# Designing a minibinder against a DUF72 domain-containing protein

Target, a DUF72 domain-containing protein from Betaproteobacteria: MKSNVLIHLGAEDWMHAAWRGRFYPDDLPDEWLLSYYNTQFKTVFLSSRKGGAAGTQDWSNWLSDTLEDFVFIVENSDGLQVPSSDRILVASPDWLVRHVYWLDDAPDLRALARRIAEHAATGVSLFVISREGGLDALQRAQTLREVMGY

Starting binder: MRRRRRRGRLLSPAAHRRIVREIFRVLRSLARRVDRSGEMPEKVEIFEEEARELSDEEALEVFRELLREVDELVRRARR

Computed backbone of the complex, before any changes:
Amino acid sequence: MKSNVLIHLGAEDWMHAAWRGRFYPDDLPDEWLLSYYNTQFKTVFLSSRKGGAAGTQDWSNWLSDTLEDFVFIVENSDGLQVPSSDRILVASPDWLVRHVYWLDDAPDLRALARRIAEHAATGVSLFVISREGGLDALQRAQTLREVMGY
Amino acid sequence: MRRRRRRGRLLSPAAHRRIVREIFRVLRSLARRVDRSGEMPEKVEIFEEEARELSDEEALEVFRELLREVDELVRRARR
């Protein structure tokens, strides 16, 4: 299934301890986290460590926990094994440079806005990804995207 | 004894009800943004009440199905 949305927000991994009691309810079981994450985000970035450690059952659970338009971006590595799926993008370093904006905790919103505008003008998808899981920065990026109309 | 946070362990009835309320509230908020008729927010409310009586795993399944329905409404509203 294809989406018209070009600008996506997410984080590296959904497992951030600091999110408990803030984004996640404090006692939410681990197996509920990804589905809850999907209420706010349609993408997640998995490092080669997490992606490389994932087995068949992990992927089965992750795909079933998320909607059809949810996309996993997986950092490529030697020996990476992932299921064949439109929802799993194995990302080369060049692909990451072209498609990912790494969002820090004090984001330069002007630079982000320029990057969003460039991708919107060319029809090339952009994934805005927080590695540290800064919730304020993610909210600011979400607001910027909405104000820009994407 | 180290506490494991994932899987299998049963939540107390009070914890289950609290979690169900929290996650279904998010769905209801999403539904209200896209469904002016109020039908989907009401459906979410009804299924929250049912989910309180389900196992943790069953409640999560209900949550995922409702999220799918809400997301479909979001996609339709964009057209």

Every structure here, and every gain, loss or lack of change in binding, is computed rather than measured.

## The charged edges and the target's Asp27 loop

Does R64L leave binding unchanged? No, predicted binding goes down. Arg64, on the binder's helix 3, lies against target Ser35 and forms a salt bridge with target Asp65. Leucine still touches both but has no charge to offer, so the missing ion pair is a plausible cost in this particular design. The starting sequence remains the incumbent, the best design so far and the one on which the next step is made.

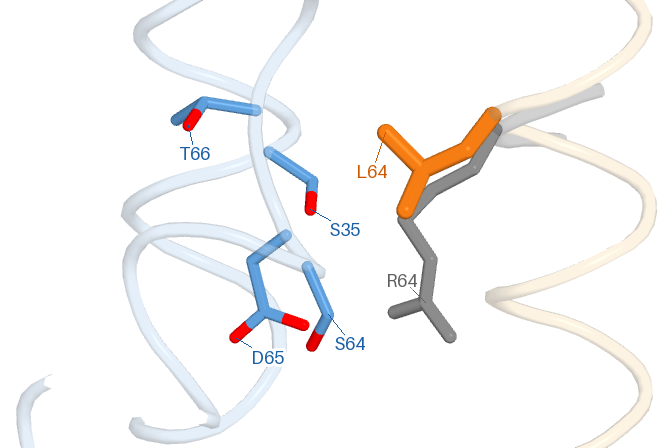
R64L beside target Ser35 and Asp65, with the old side chain in gray, the new one in orange and target residues in blue. Each close-up shows one of several predicted models, with close polar atoms joined by dashes; the description keeps to bonds found in a majority of the models.

Does the binder hold the target better with R18K? No, the prediction is about the same. On the binder's helix 1, lysine makes the salt bridge to target Asp27 that Arg18 makes. Either positive side chain appears to suit this acidic loop residue, and the incumbent keeps its arginine.

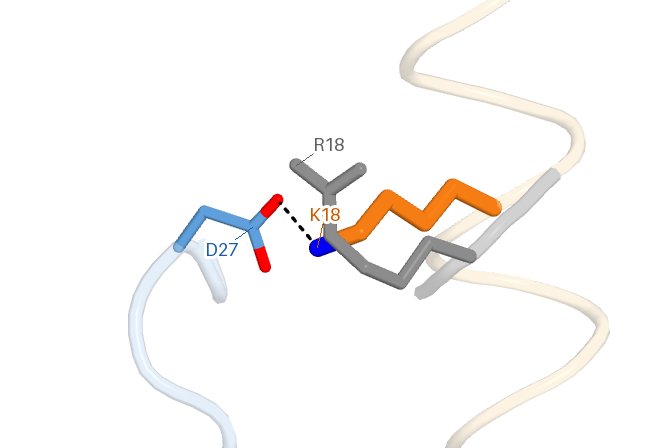
R18K beside target Asp27.

Is a variant with L11A and D71A likely to gain or lose affinity? It is predicted to lose a great deal. Shortening Leu11, in a binder loop, removes its contact with target Pro29, although binder Leu10 moves in there. On helix 3, Ala71 gives up the aspartate's salt bridge to target Lys42 and only grazes target Leu67. Either substitution could be responsible, and neither is kept.

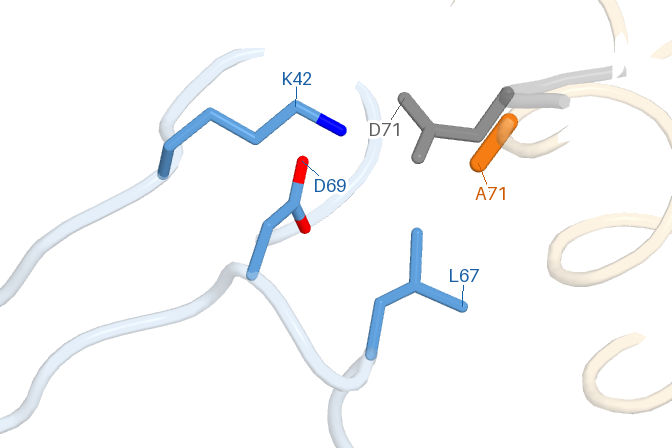
D71A near target Lys42, Leu67 and Asp69.

Good or bad for binding: I19K? Bad, by the prediction. Ile19, on the binder's helix 1, sits against target Asp27, Leu28 and Trp32. Lysine trades Asp27 for Pro29, and binder Arg18 loses its salt bridge. New contacts elsewhere, including a hydrogen bond from binder Asp56 to target Trp32, do not make up the difference. A charge probably fits poorly beside the nonpolar Leu28 and Trp32, and Ile19 stays.

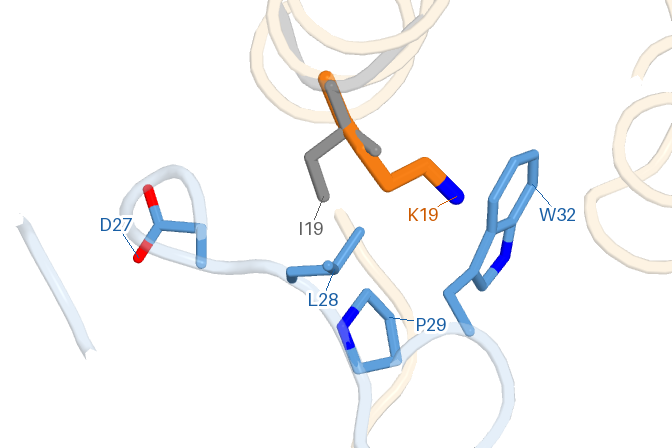
I19K among target Asp27, Leu28, Pro29 and Trp32.

## The target helix from Glu31 to Thr39

Does L60H damage the interface? No, predicted binding improves greatly. On the binder's helix 3, histidine rests on target Trp32 as leucine does and adds a hydrogen bond to target Ser35. Elsewhere, binder Ala15 meets target Asp27, while binder Ala59 eases away from Trp32 and binder Leu67 leaves target Asn38. A polar ring plausibly suits a spot between a tryptophan and a serine, though this does not establish the hydrogen bond as the cause. The L60H variant becomes the incumbent.

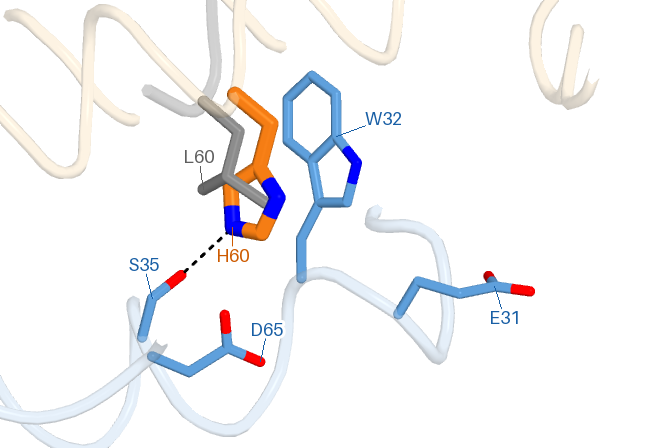
L60H beside target Trp32 and Ser35.

Do I19F and A59M together leave binding unchanged? No, predicted binding falls sharply. In the incumbent, binder Ile19 nestles among target Pro25, Asp27, Leu28 and Trp32, and Ala59 on helix 3 just brushes Trp32. The variant cannot be placed reliably on the target, so there are no new contacts to interpret. Larger side chains may crowd the tryptophan, but their effects cannot be separated, and both are dropped.

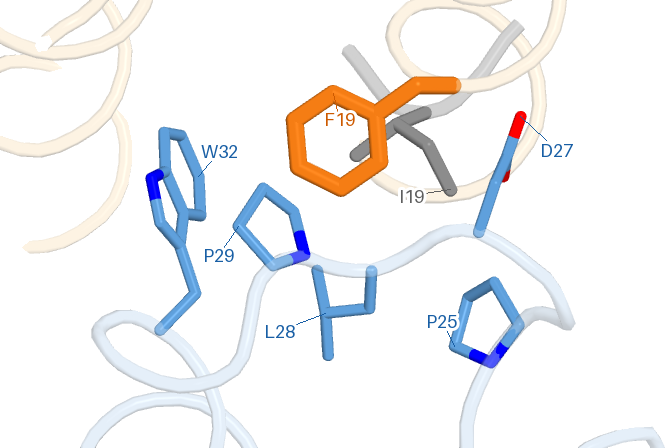
I19F with target Pro25, Asp27, Leu28 and Trp32.

Does the binder bind better with L67P? No, it is predicted to bind far worse. Binder Leu67, on helix 3, lies against target Thr39 and the target's own Leu67. Proline keeps these neighbours and adds target Asn38, but binder His60 loses its hydrogen bond, and binder Ile23 and Val26 come away from target Trp32 and Thr39, respectively. Proline lacks the backbone NH that a helix relies on, so distortion is a likely explanation. Leucine stays.

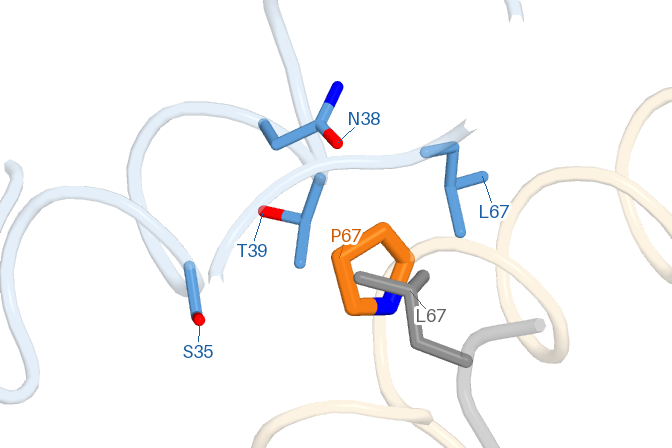
Binder substitution L67P near target Asn38, Thr39 and Leu67.

Should L11I with L67A gain or lose affinity? The pair is expected to lose heavily. In the binder's loop, Ile11 fails to hold leucine's contact with target Pro29. Binder Ala67 no longer reaches target Thr39 and scarcely meets target Leu67, and the whole binder shifts. Lost nonpolar packing at either site could account for this, and the incumbent stands.

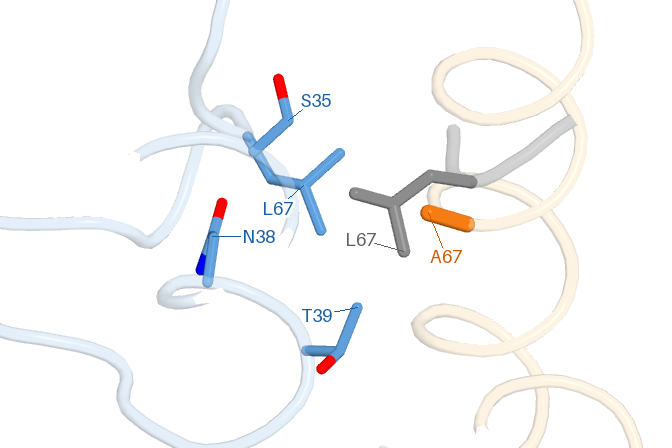
Binder substitution L67A near target Thr39 and Leu67.

Is H60I good or bad for binding? Neither, according to the prediction. Binder Ile60 keeps the contact with target Trp32 but cannot hydrogen-bond to target Ser35, which bonds to binder Arg64 instead. A hydrogen bond from position 60 is therefore dispensable. Arg64 may compensate, or both histidine and isoleucine may simply fit better than leucine; the contacts do not settle it. His60 is retained.

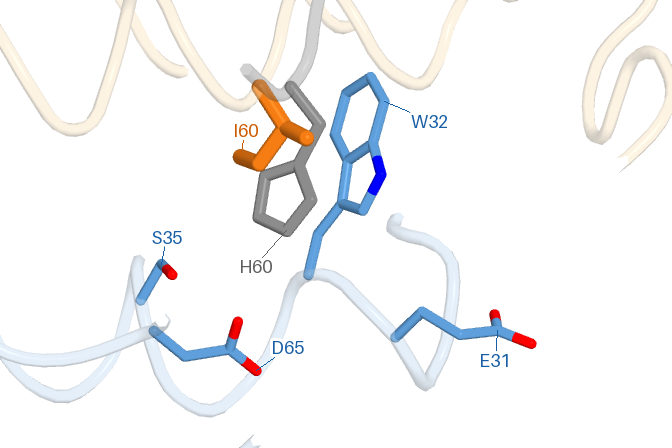
H60I beside target Trp32 and Ser35.

Would I23L harm the interface? No, predicted binding holds. On the binder's helix 1, leucine covers target Trp32 and Tyr36 just as isoleucine does, and binder Asp56 also settles against Trp32. These aromatic rings seem indifferent to where the side chain branches. The incumbent keeps Ile23.

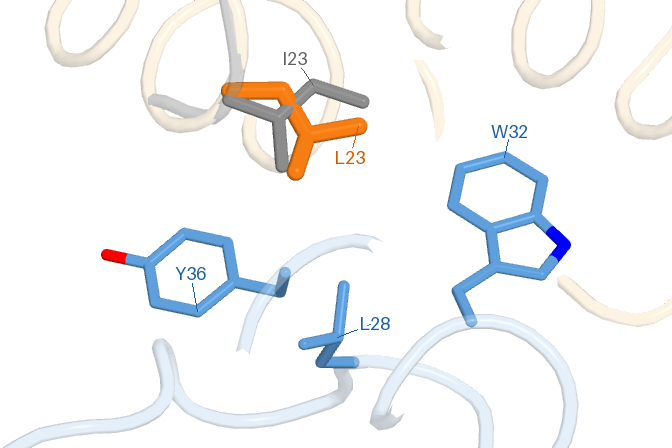
I23L beside target Trp32 and Tyr36.

Does R64L leave binding unchanged now that the binder carries His60? Yes, computed binding is essentially unchanged. Leucine again touches target Ser35 and Asp65 and forfeits the salt bridge, yet the earlier penalty is absent. Perhaps His60, a helical turn away, makes the ion pair less necessary. A substitution's effect can depend on its neighbours, so a result in one design need not transfer to another. Arg64 stays.

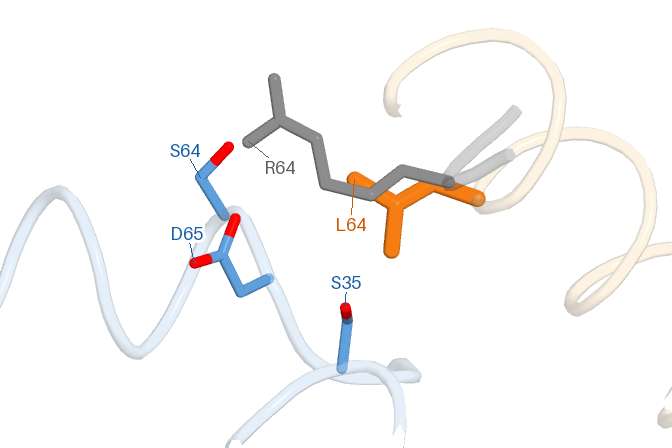
R64L near target Ser35, Ser64 and Asp65.

Does the binder bind better with L30I and D56Q? Yes, it is predicted to bind better. On helix 1, binder Leu30 rests on target Thr39, whereas isoleucine only skims Thr39 and Gln40. On helix 3, binder Asp56 hardly meets target Trp32, whereas glutamine lies against it and hydrogen-bonds to target Glu31. Binder Ala59 and Leu67 also regain target Trp32 and Asn38, respectively. A longer, neutral amide should suit a neighbouring glutamate better than an acid does, but neither substitution is tested alone. Both enter the new incumbent.

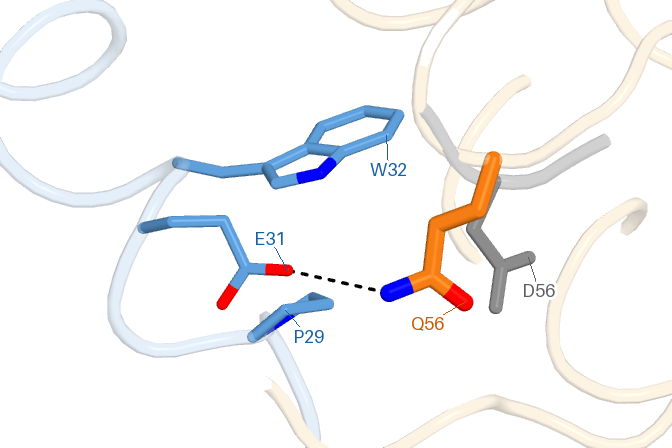
D56Q beside target Glu31 and Trp32.

## The binder's helix 3 and N-terminal loop

Is affinity likely to rise or fall with G8P and R64H? It is predicted to fall. In the binder's loop, proline turns glycine's glancing contact with target Glu31 into a firmer one. Binder His64 touches target Asp65 and Thr66 but, being mostly uncharged, does not replace arginine's salt bridge. Since R64L is tolerated alongside His60, that loss alone is an unconvincing explanation; histidine's shape or a stiffer loop may matter. Neither substitution is kept.

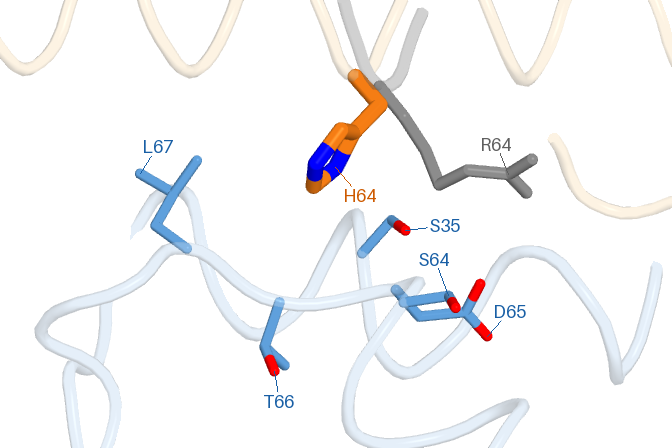
R64H near target Asp65 and Thr66.

Good or bad for binding: R18M with F63E? Very bad, in the prediction, and no dependable bound arrangement emerges. Methionine cannot reproduce binder Arg18's salt bridge to target Asp27. Glutamate puts a charge where binder Phe63, on helix 3, covers target Ser35, Tyr36 and Thr39. Burying an acid there would probably be costly, though either substitution may contribute. The incumbent is unchanged.

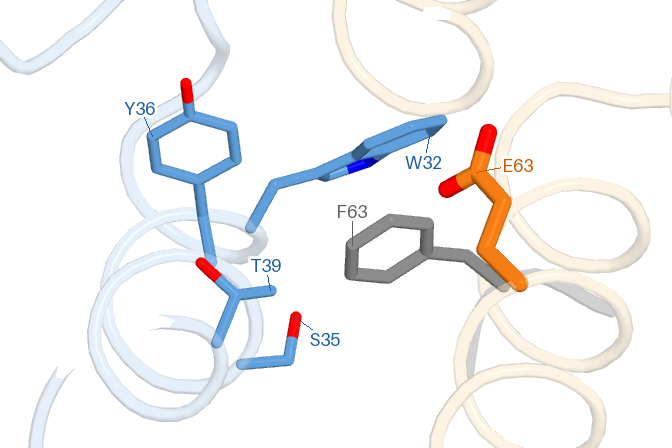
F63E, with the variant laid onto the earlier design's pose, near target Ser35, Tyr36 and Thr39.

Do R9M and L67Y damage the interface? Yes, modelled binding suffers. In the binder's loop, Met9 loses arginine's faint contacts with target Asp27 and Pro29. Binder Tyr67 keeps leucine's packing against target Asn38, Thr39 and Leu67 and adds a hydrogen bond to the Asn38 backbone, but binder Gln56 loses its bond to target Glu31. The larger ring may disturb the fit, or the loop may miss its positive charge. An added hydrogen bond does not guarantee a gain, and both substitutions are set aside.

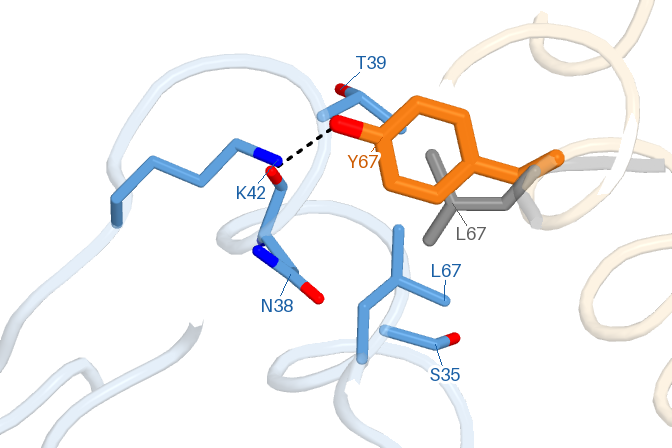
Binder substitution L67Y near target Asn38, Thr39 and Leu67.

Does R4H leave binding as it is? Yes, the estimate is about the same. Arg4, in the binder's loop, has no lasting contact with the target, and histidine merely brushes target Gln57 and Asn61. The position appears peripheral, and Arg4 remains.

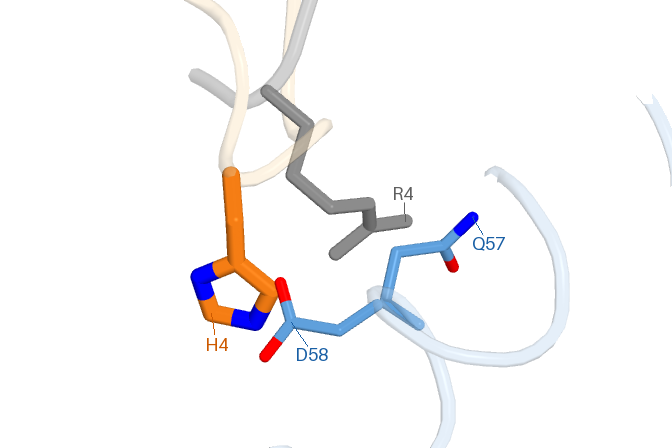
R4H, with the old binder laid onto the new pose, near target Gln57 and Asp58.

## Target Tyr36, Lys42 and their neighbours

Does the binder grip the target better with F63M? No, predicted binding is worse. Binder Phe63 spans target Ser35, Tyr36 and Thr39; methionine keeps Ser35 and Tyr36 but exchanges Thr39 for Trp32. Because methionine is also nonpolar, this suggests that the breadth and rigidity of the ring matter beyond hydrophobicity alone. Phe63 stays.

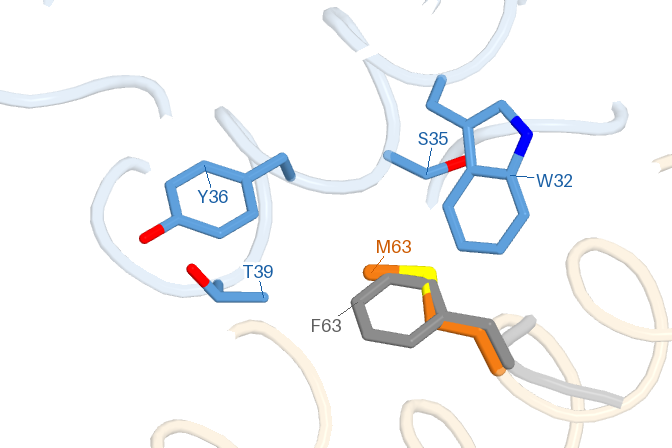
F63M among target Trp32, Ser35, Tyr36 and Thr39.

Is the D71N variant likely to gain or lose affinity? A large loss is predicted. Binder Asp71 pairs with target Lys42 and touches target Leu67, while lying near the like-charged target Asp69. Asparagine has nearly the same shape but no charge: the salt bridge disappears, and it hydrogen-bonds to the backbone of target Thr66 and Glu68. The binder shifts, its Gln56 leaving target Glu31 and Trp32 and its Val26 leaving target Tyr36. The ion pair probably helps position the binder, which also fits the earlier variant containing D71A. Asp71 is retained.

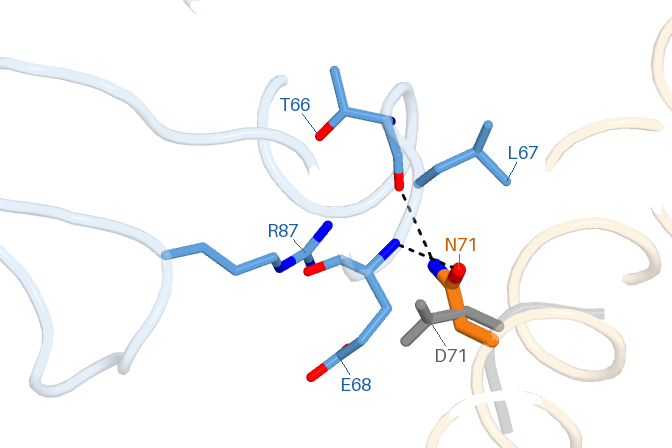
D71N, with the old binder laid onto the new pose, near target Thr66, Leu67 and Glu68.

Is I23A good or bad for binding? Neither, as computed. Even alanine at this helix 1 position reaches target Trp32 and Tyr36, and binder Phe24 and Phe63 close in on Trp32, perhaps making up for the lost bulk. Binder Gln56 loses its contacts with target Glu31 and Trp32 at no evident cost, a reason for caution in crediting them with the earlier gain. The incumbent keeps Ile23.

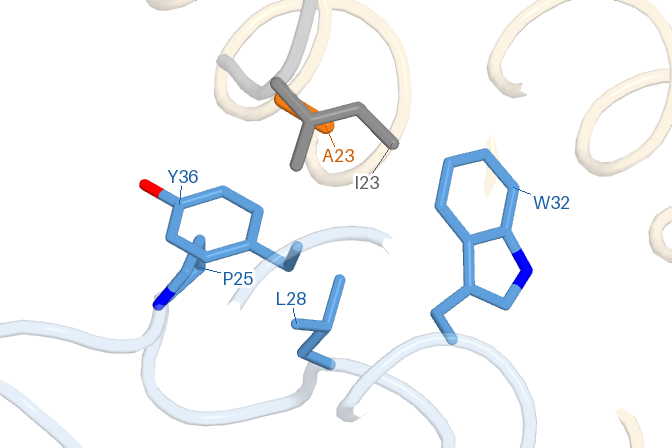
I23A beside target Trp32 and Tyr36.

## The whole interface

The best design overall carries L30I, D56Q and L60H, and is predicted to bind far better than the starting binder, with a confidently modelled interface.

Final binder: MRRRRRRGRLLSPAAHRRIVREIFRVLRSIARRVDRSGEMPEKVEIFEEEARELSQEEAHEVFRELLREVDELVRRARR

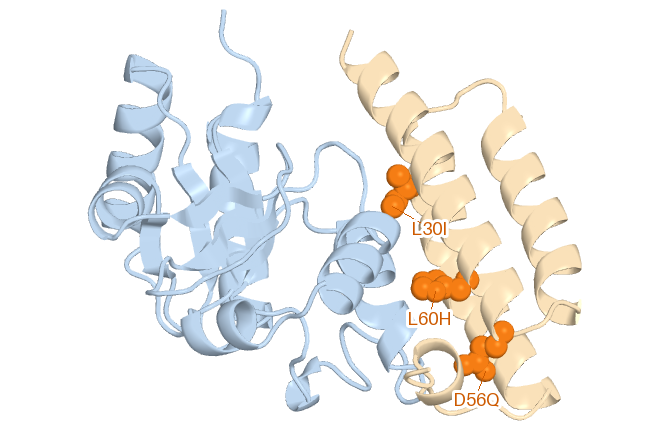
The final complex, with the target in pale blue, the binder in pale orange and the side chains that differ from the start as orange spheres.

The predictions favor a binder that lays nonpolar side chains over target Leu28, Trp32, Tyr36, Thr39 and Leu67. On the binder, that means isoleucine at 19, an aromatic ring at 63 and leucine at 67, while position 23 accepts isoleucine, leucine or alanine. Position 60, beside target Trp32 and Ser35, gives the clearest gain: histidine does far better than leucine, and isoleucine roughly matches histidine. Binder Gln56 and Ile30 are favored as a pair.

At the edges, the predictions favor an acid at binder position 71 facing target Lys42, and accept either arginine or lysine at 18 facing target Asp27. The salt bridge from binder Arg64 to target Asp65 appears optional once His60 is present. They argue against neutralizing position 71, putting lysine at 19, removing the ring at 63 or placing proline at 67 within helix 3. On the less direct evidence of paired substitutions, they also discourage extra bulk at 19 and 59, replacing Leu11, and shrinking or enlarging the binder's Leu67.